Mutations in an antibody Fv directed at a Pedobacter YdeI/OmpD-associated family protein

The target is a YdeI/OmpD-associated family protein from Pedobacter, possibly a single domain of it.

Target sequence: MPEYFLDALKQDPEAMATFQNFSVSNKKEYVFWLEEAKTEATKLKRLETSIDWLAEGKTRMWKYKK

Starting Fv, with heavy (HC) and light (LC) chains each numbered sequentially: VH: QVHLVQSGAEVKKPGASVKVSCKASGYISTSYYIHWVRQAPGQRLEWMGWIRPGTGGTRYSQKFQDRVTITRDTSASTAYMELSSLRSEDTAVYYCALYENGALAGHFGIWGQGTMVTVSS VL: DIVMTQSPDSLAVSLGERATINCKSSQNLLYSTFNKNLLAWYQQKPGQPPKLLFYWASTRASGVPDRFSGSGSGTDFTLTISSLQAEDVAVYYCHQTRYFPSTFGGGTKVEIK

Predicted complex (target, then binder):
Amino acid sequence: MPEYFLDALKQDPEAMATFQNFSVSNKKEYVFWLEEAKTEATKLKRLETSIDWLAEGKTRMWKYKK
Amino acid sequence: QVHLVQSGAEVKKPGASVKVSCKASGYISTSYYIHWVRQAPGQRLEWMGWIRPGTGGTRYSQKFQDRVTITRDTSASTAYMELSSLRSEDTAVYYCALYENGALAGHFGIWGQGTMVTVSS
Amino acid sequence: DIVMTQSPDSLAVSLGERATINCKSSQNLLYSTFNKNLLAWYQQKPGQPPKLLFYWASTRASGVPDRFSGSGSGTDFTLTISSLQAEDVAVYYCHQTRYFPSTFGGGTKVEIK
């Protein structure tokens, strides 16, 4: 669990609650997506997006579920 | 091009409540938070809390959490800050401010014009 | 809560001269993963809301004149006005957003000497 992700989750209780209630698989999807970013700018953008999606109760792959 | 317009000045007695509105107009393309910040005369700015209008989720400063309630009316693009059990030290200008990016980039690029709340006997 | 300490409390500077405002944080504001200091600067004129000057310590907000610069890292930050203009008379505040709750400095009033 990256420290920068934990720090961001601590700022938004809705996002934190969603993440804590996720399966290991769903948690890993967010972490892998953040960690595979090649630049700091991309990583920050993905972090901001992750917090927004988590606050809305969404998995990392929510757009692809049927 | 986003504008925040707040309700007008208020005069209240100790023990009363005040509810200040903050209407957002203009295009907002991403998730956003409306923050509330106050400034007593001659004093520093003091953060009170935020609301995420898309979900209605809130977070409050521990100093205010027992007395502040932040709500929204999504159909009116309006957030409200209500402060109860008013005291003379609550006399301040109350601002709303917009933070368009989530997470940790924290800065307030757009501010409402401010609402003076005066608490006097 | 994180204490933000500004110095001086007030500063009188002749037109065209350099104004230097300091801000110290009780905790390190560097978000090391992104190499960003979560520190902003605001200008506030009488009767007006604050206006953002810088975020991430040194990133200029839109419309801010080149005579303003923000610098520093960690716990020590500086706002500099290289050549003071009449319209720069205001109170300046630093603001940290690294730690909850976000907190502001006490302000530095800049006046013309």
């Amino acid at each position: 669990m990256p420290e920068y992700f934990l720090d961001a989750l601590k700022q938004d209780p809705e996002a934190m609650a969603t993440f804590q209630n996720f399966s290991v698989s769903n948690k890993k999807e967010y972490v892998f997506w953040l960690e595979e970013a090649k630049t700091e700018a991309t990583k920050l953008k993905r972090l901001e997006t992750s917090i927004d999606w988590l606050a809305e109760g969404k998995t990392r792959m929510w757009k692809y579920k049927k | 091009q986003v504008h925040l317009v707040q309700s007008g000045a208020e005069v209240k007695k100790p023990g009363a409540s005040v509810k200040v509105s903050c209407k957002a107009s203009g295009y907002i393309s991403t998730s956003y938070y409306i923050h509330w910040v106050r400034q007593a005369p001659g004093q520093r700015l003091e953060w009170m809390g935020w609301i995420r209008p898309g979900t209605g989720g809130t977070r409050y400063s521990q100093k205010f959490q027992d007395r502040v309630t932040i709500t929204r009316d999504t159909s009116a693009s309006t957030a409200y800050m209500e402060l109860s059990s008013l005291r003379s030290e609550d006399t301040a200008v109350y601002y709303c401010a917009l933070y368009e990016n989530g997470a940790l980039a924290g800065h307030f690029g757009i501010w409402g014009q401010g609402t003076m709340v005066t608490v006097s006997s | 809560d994180i204490v933000m300490t500004q110095s001086p409390d007030s500063l009188a500077v002749s037109l065209g001269e350099r104004a230097t405002i300091n801000c110290k944080s009780s905790q390190n504001l560097l978000y090391s993963t992104f190499n960003k200091n979560l520190l902003a600067w605001y200008q506030q004129k009488p009767g007006q809301p604050p206006k953002l000057l810088f975020y991430w310590a040194s990133t200029r907000a839109s419309g801010v004149p080149d005579r303003f610069s923000g610098s520093g890292s960690g716990t020590d930050f500086t706002l500099t006005i290289s050549s003071l203009q009449a319209e720069d008379v205001a109170v300046y505040y630093c603001h940290q957003t690294r730690y909850f709750p976000s907190t502001f400095g006490g302000g530095t009033k800049v006046e013309i000497k």

Nothing here is measured in the laboratory: all structures and all effects on binding are model predictions.

Step 1, HC Gly57Asn/HC Leu104Met, is predicted to diminish binding relative to the starting design, which remains the reference. In CDR-H2, HC Asn57 rests against target Glu14, which the glycine only grazes. In CDR-H3, HC Met104 trades the leucine's contacts with target Ala8 and Leu47 for target Leu44. The salt bridge from HC Arg52 to target Asp12 and the hydrogen bond from HC Thr55 to target Glu14 both disappear, which may outweigh the new packing.

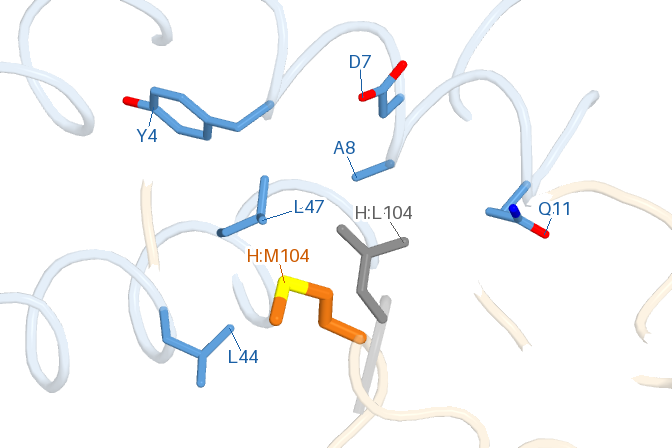
HC Leu104Met near target Ala8, Leu44 and Leu47, with the old side chain in gray, the new one in orange and target residues in blue. Throughout, dashed lines are the polar contacts of just the one model drawn; only those that persist from model to model count as bonds in the text.

In step 2, HC Tyr33His/HC Thr55Trp, predicted affinity falls sharply, and the reference stands. HC Tyr33 in CDR-H1 and HC Thr55 normally hydrogen-bond to target Asp12 and Glu14, respectively. The variant cannot be placed reliably, so its contacts are unknown. Removing hydroxyl donors beside these carboxylates is a plausible cost, as is the bulk of tryptophan.

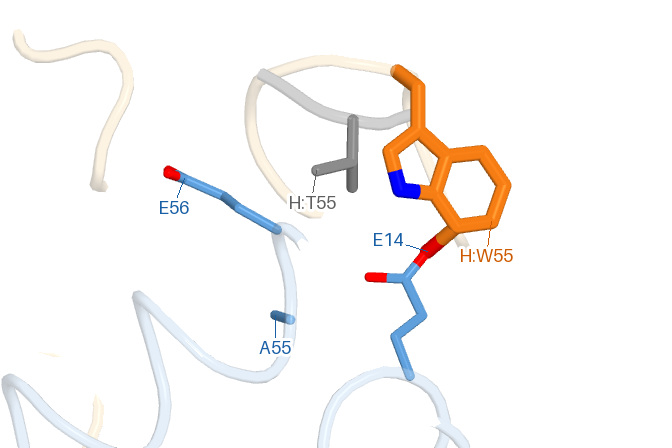
HC Thr55Trp with target Glu14, Ala55 and Glu56.

Step 3, HC Glu100Arg/HC Gly102Phe, is expected to enhance affinity and becomes the reference. Both positions lie in CDR-H3, where the glutamate has no persistent partner and the glycine merely brushes target Glu48. HC Arg100 now forms a salt bridge with target Asp52, and HC Phe102 lies against target Gln11. A positive charge facing an acidic helix and added contact surface could both contribute, and their shares are not separable.

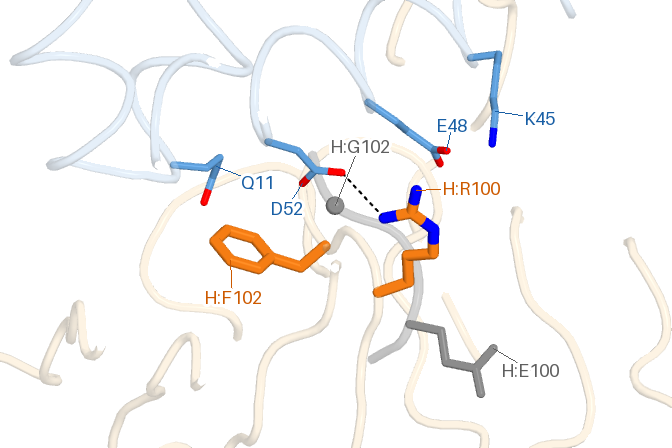
HC Glu100Arg/HC Gly102Phe with target Gln11, Lys45, Glu48 and Asp52, the old binder overlaid on the new pose.

For step 4, HC Arg59His/LC Tyr31Arg, predicted affinity is lower, and neither mutation is kept. HC His59 in CDR-H2 still contacts target Pro13 but lacks the arginine's hydrogen bonds to the backbone of target Lys10 and Gln11, probably because it is too short. In CDR-L1, the tyrosine hydrogen-bonds to the backbone of target Tyr4 and sits against that residue and target Asp7, whereas LC Arg31 only skims them. HC Leu104 also loses its contact with target Glu48.

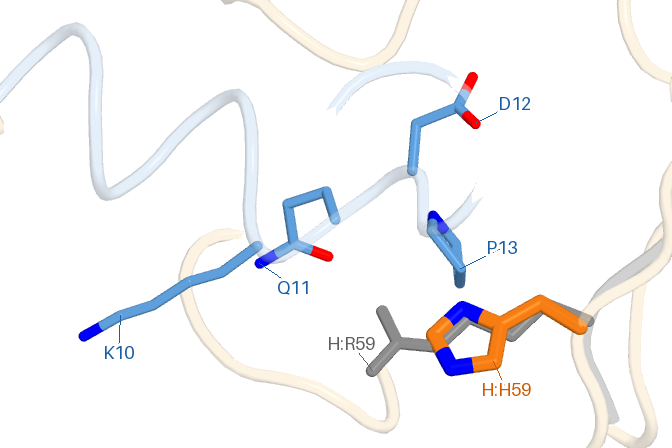
HC Arg59His with target Lys10, Gln11, Asp12 and Pro13.

Step 5, HC Arg52Lys/HC Leu104Asp, is predicted to diminish binding greatly and is discarded. HC Arg52 in CDR-H2 bridges target Asp12 and Glu14 and leans on target Ala55. The lysine pairs with target Asp12 and Asp52 instead, and HC Trp50 loses contact with target Asp12. HC Asp104 puts a carboxylate beside target Glu48, where leucine offers a neutral surface. Repulsion is a likely contributor, although the lysine may share the cost.

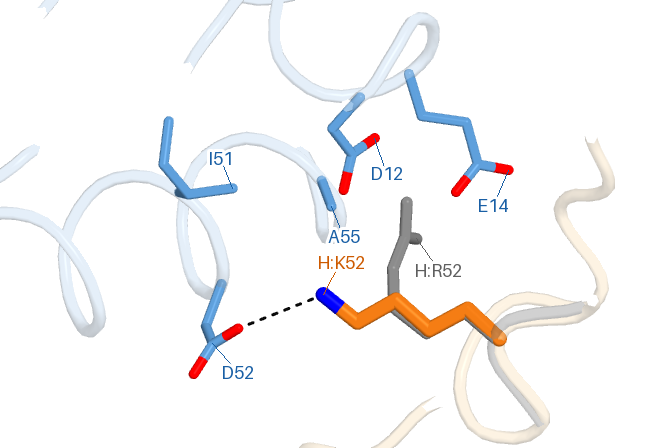
HC Arg52Lys with target Asp12, Glu14, Ile51, Asp52 and Ala55.

With step 6, HC Ser31Lys/HC Thr55Val, predicted affinity falls, leaving the reference unchanged. In CDR-H1, HC Lys31 converts the serine's hydrogen bond to target Asp52 into a salt bridge. Valine resembles threonine in shape but has no hydroxyl, so HC Val55 gives up the hydrogen bond to target Glu14 and just grazes target Glu56. HC Trp50 also comes away from target Asp12 and Pro13. The added ion pair apparently does not offset these losses.

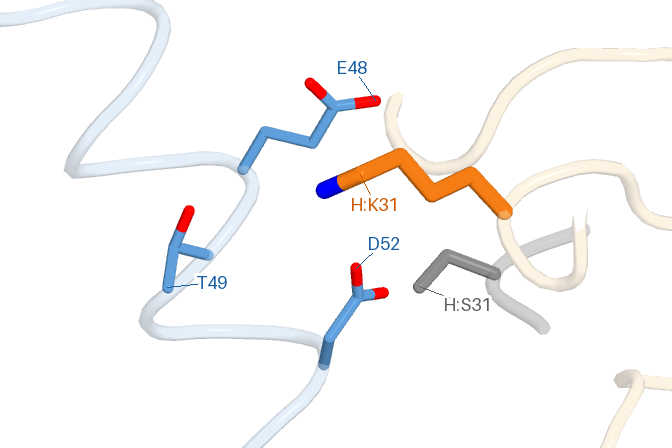
HC Ser31Lys with target Glu48, Thr49 and Asp52.

Step 7, HC Asn101Asp/LC Phe34Leu, is expected to reduce affinity substantially and is not retained. In CDR-H3, the asparagine lies against target Glu48, while HC Asp101 has only marginal contact with target Gln11, perhaps because its charge disfavors the acidic helix. LC Phe34 in CDR-L1 covers target Tyr4, Lys43, Leu44 and Leu47, a largely hydrophobic patch, of which leucine reaches only Lys43. A new salt bridge from LC Arg98 to target Glu3 does not appear to compensate.

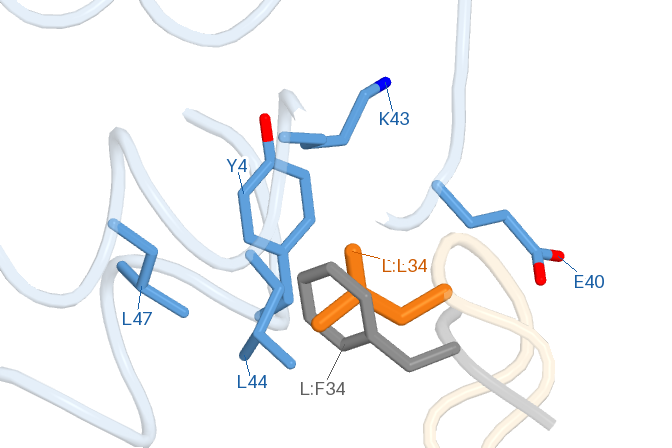
LC Phe34Leu with target Tyr4, Glu40, Lys43, Leu44 and Leu47.

Predicted affinity for step 8, HC Trp50Gln/HC Arg100Lys, is lower, so the reference holds. The indole of HC Trp50 in CDR-H2 supports target Asp12 and Pro13, whereas glutamine makes no lasting contact. HC Lys100 keeps the positive charge but loses the salt bridge to target Asp52 and only brushes target Glu48, suggesting that arginine's reach matters. HC Thr55 gains packing against target Glu14, while HC Arg59 loses its hydrogen bond to the backbone of target Lys10.

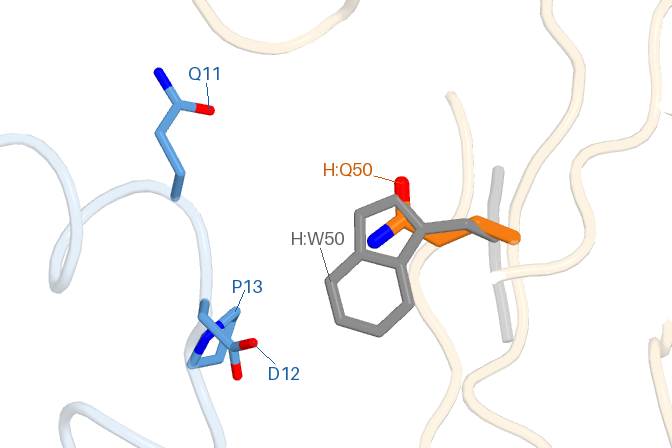
HC Trp50Gln with target Gln11, Asp12 and Pro13.

Step 9, LC Phe34Ile alone, is predicted to diminish binding markedly and is set aside. Isoleucine retains target Leu44 but loses target Tyr4, Lys43 and Leu47. In this background, a smaller, branched side chain seems unable to replace the broad aromatic ring.

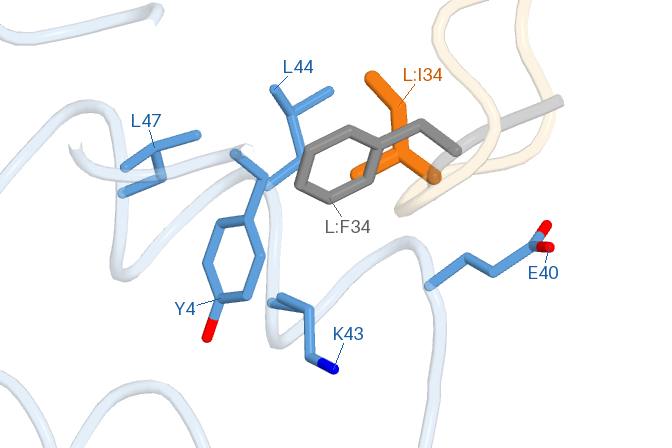
LC Phe34Ile with target Tyr4, Glu40, Lys43, Leu44 and Leu47.

In step 10, HC Leu104Trp alone, predicted affinity rises, and the variant becomes the reference. The leucine contacts only target Glu48, while tryptophan spreads across target Ala8, Leu44, Leu47, Glu48 and Ile51. The large ring probably buries more of this mostly nonpolar helical surface. Elsewhere, HC Arg52 gains a salt bridge to target Asp52, HC Arg100 settles against target Glu48, and LC Tyr31 reaches target Leu47.

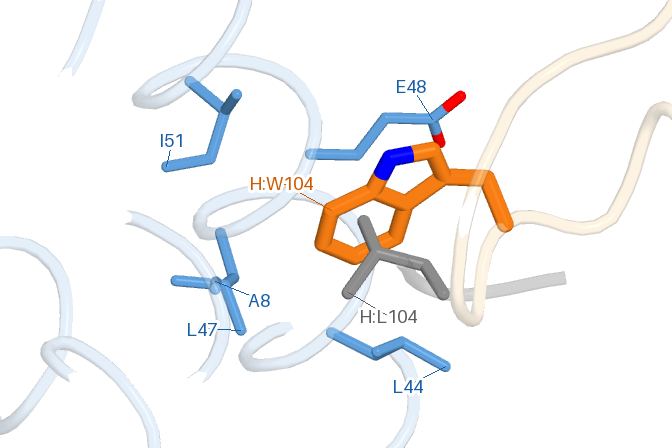
HC Leu104Trp with target Ala8, Leu44, Leu47, Glu48 and Ile51, the old binder overlaid on the new pose.

For step 11, HC Ala103Ile/LC Phe34Ile, predicted affinity is much lower, and both mutations are dropped. The CDR-H3 alanine lightly touches target Leu44, but HC Ile103 finds no stable partner. LC Ile34 again keeps only target Leu44. HC Arg52 loses its salt bridge to target Glu14, and HC Arg100 separates from target Glu48. These losses seem to outweigh a new hydrogen bond from HC Ser31 to target Asp52 and contact between LC Tyr31 and target Asp7.

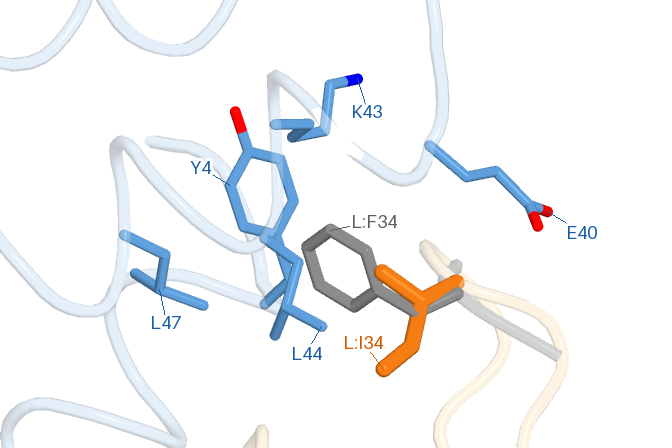
LC Phe34Ile with target Tyr4, Glu40, Lys43, Leu44 and Leu47.

Step 12, HC His107Lys/LC Phe34Ile, is predicted to boost binding, and the pair enters the reference. HC Lys107 in CDR-H3 forms a salt bridge with target Glu48, where histidine has no consistent contact. LC Ile34 holds target Lys43 and Leu44, still less than the phenylalanine covers. HC Asn101 and HC Trp104 gain hydrogen bonds to the backbone of target Gln11 and Leu44, respectively, and LC Thr33 meets target Lys43. HC Trp104 releases target Ala8 and Ile51, and HC Thr55 leaves target Glu56. Given steps 9 and 11, the new ion pair and rearranged contacts may compensate for the isoleucine, but the lysine is not tested alone, so the gain belongs to the combination.

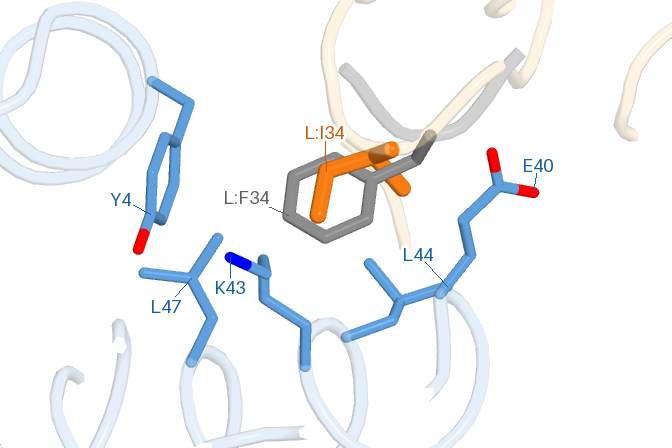
LC Phe34Ile with target Tyr4, Glu40, Lys43, Leu44 and Leu47.

Step 13, HC Arg52Tyr/HC Phe102Leu, is expected to reduce affinity severely, and the reference stays. The variant has no dependable modelled pose. Tyrosine cannot reproduce the arginine's salt bridges to target Asp12 and Glu14, and leucine offers less surface than the phenylalanine that now covers target Asp7, Ala8 and Gln11. Either change could be responsible.

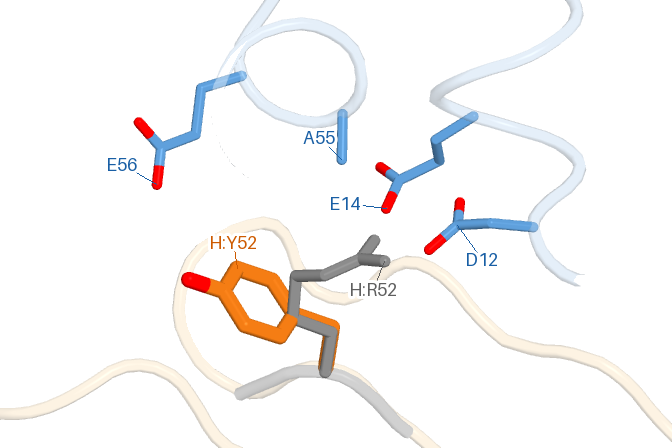
HC Arg52Tyr with target Asp12, Glu14, Ala55 and Glu56, the variant overlaid on the earlier design's pose.

In step 14, HC Arg100Glu/HC Trp104Leu, predicted affinity falls steeply, so these reversions to the starting residues are not kept. HC Glu100 loses the salt bridges to target Glu48 and Asp52. HC Leu104 only skims target Leu44 and Leu47, without the tryptophan's packing or backbone hydrogen bond. HC Arg59 and HC Asn101 lose their hydrogen bonds to target Gln11, and target Asp7 exchanges contact with HC Phe102 for LC Tyr31. The result is consistent with steps 3 and 10.

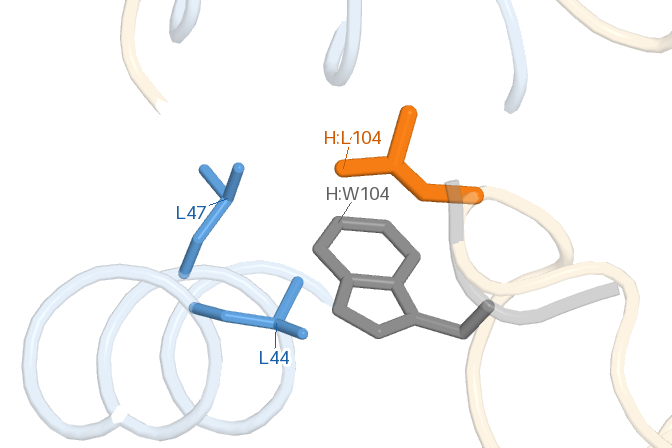
HC Trp104Leu with target Leu44 and Leu47, the old binder overlaid on the new pose.

Step 15, HC Arg52Val/LC Phe100Leu, gives a far lower predicted affinity and is discarded. Its placement on the target is too uncertain for contacts to be assigned. LC Phe100 in CDR-L3 makes only glancing contact with target Gln11, so losing the arginine's salt bridges to target Asp12 and Glu14 is the more obvious suspect, although a structural role for the phenylalanine is not excluded.

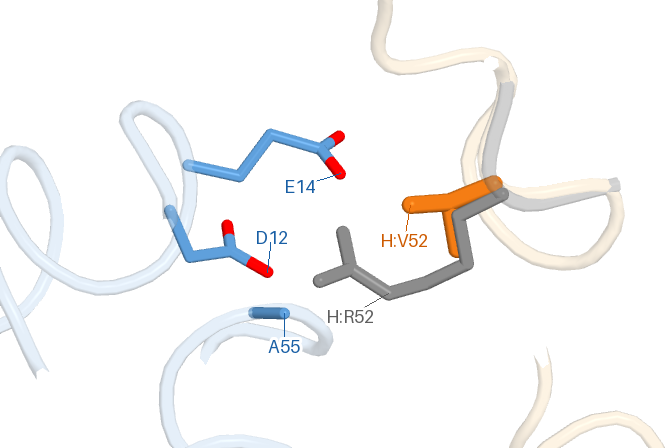
HC Arg52Val with target Asp12, Glu14 and Ala55, the variant overlaid on the earlier design's pose.

The best design is the step 12 reference, which carries HC Glu100Arg/HC Gly102Phe/HC Leu104Trp/HC His107Lys/LC Phe34Ile. Its predicted affinity is far higher than that of the starting design, and its interface is modelled with confidence.

Final Fv: VH: QVHLVQSGAEVKKPGASVKVSCKASGYISTSYYIHWVRQAPGQRLEWMGWIRPGTGGTRYSQKFQDRVTITRDTSASTAYMELSSLRSEDTAVYYCALYRNFAWAGKFGIWGQGTMVTVSS VL: DIVMTQSPDSLAVSLGERATINCKSSQNLLYSTINKNLLAWYQQKPGQPPKLLFYWASTRASGVPDRFSGSGSGTDFTLTISSLQAEDVAVYYCHQTRYFPSTFGGGTKVEIK

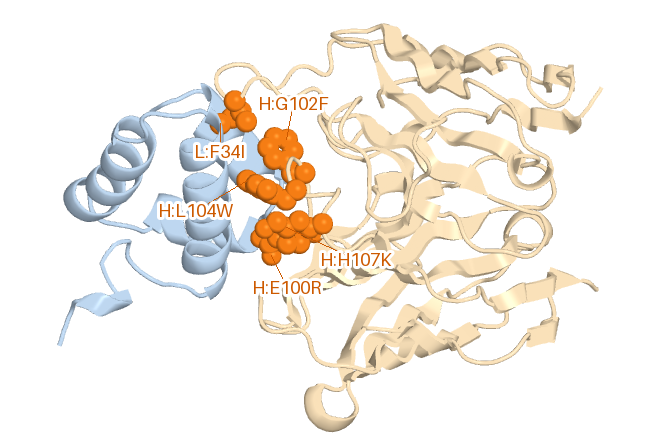
The final complex, with the target in pale blue, the binder in pale orange and side chains that differ from the start as orange spheres.

Overall, the predictions favor long, positively charged side chains facing the target's acidic groups: HC Arg52 at Asp12 and Glu14, HC Arg100 at Glu48 and Asp52, and HC Lys107 at Glu48, with LC Arg98 at Asp7 retained throughout. They also favor hydrogen-bond donors, with the hydroxyls of HC Tyr33 and HC Thr55 at target Asp12 and Glu14, and HC Arg59, HC Asn101 and LC Tyr31 along the target backbone. Broad aromatic rings supply the packing: HC Trp104 on target Leu44 and Leu47, HC Phe102 on target Asp7, Ala8 and Gln11, and HC Trp50 on target Pro13. Of these, only HC Trp104 is shown to be favorable by a single mutation.

The predictions disfavor variants that put acidic residues near target Glu48 and Asp52, replace HC Arg52 or HC Arg100 even with lysine, remove the hydroxyl donors or shrink the aromatic contacts. Isoleucine at LC position 34 depends on context and appears in a favored design only alongside HC Lys107.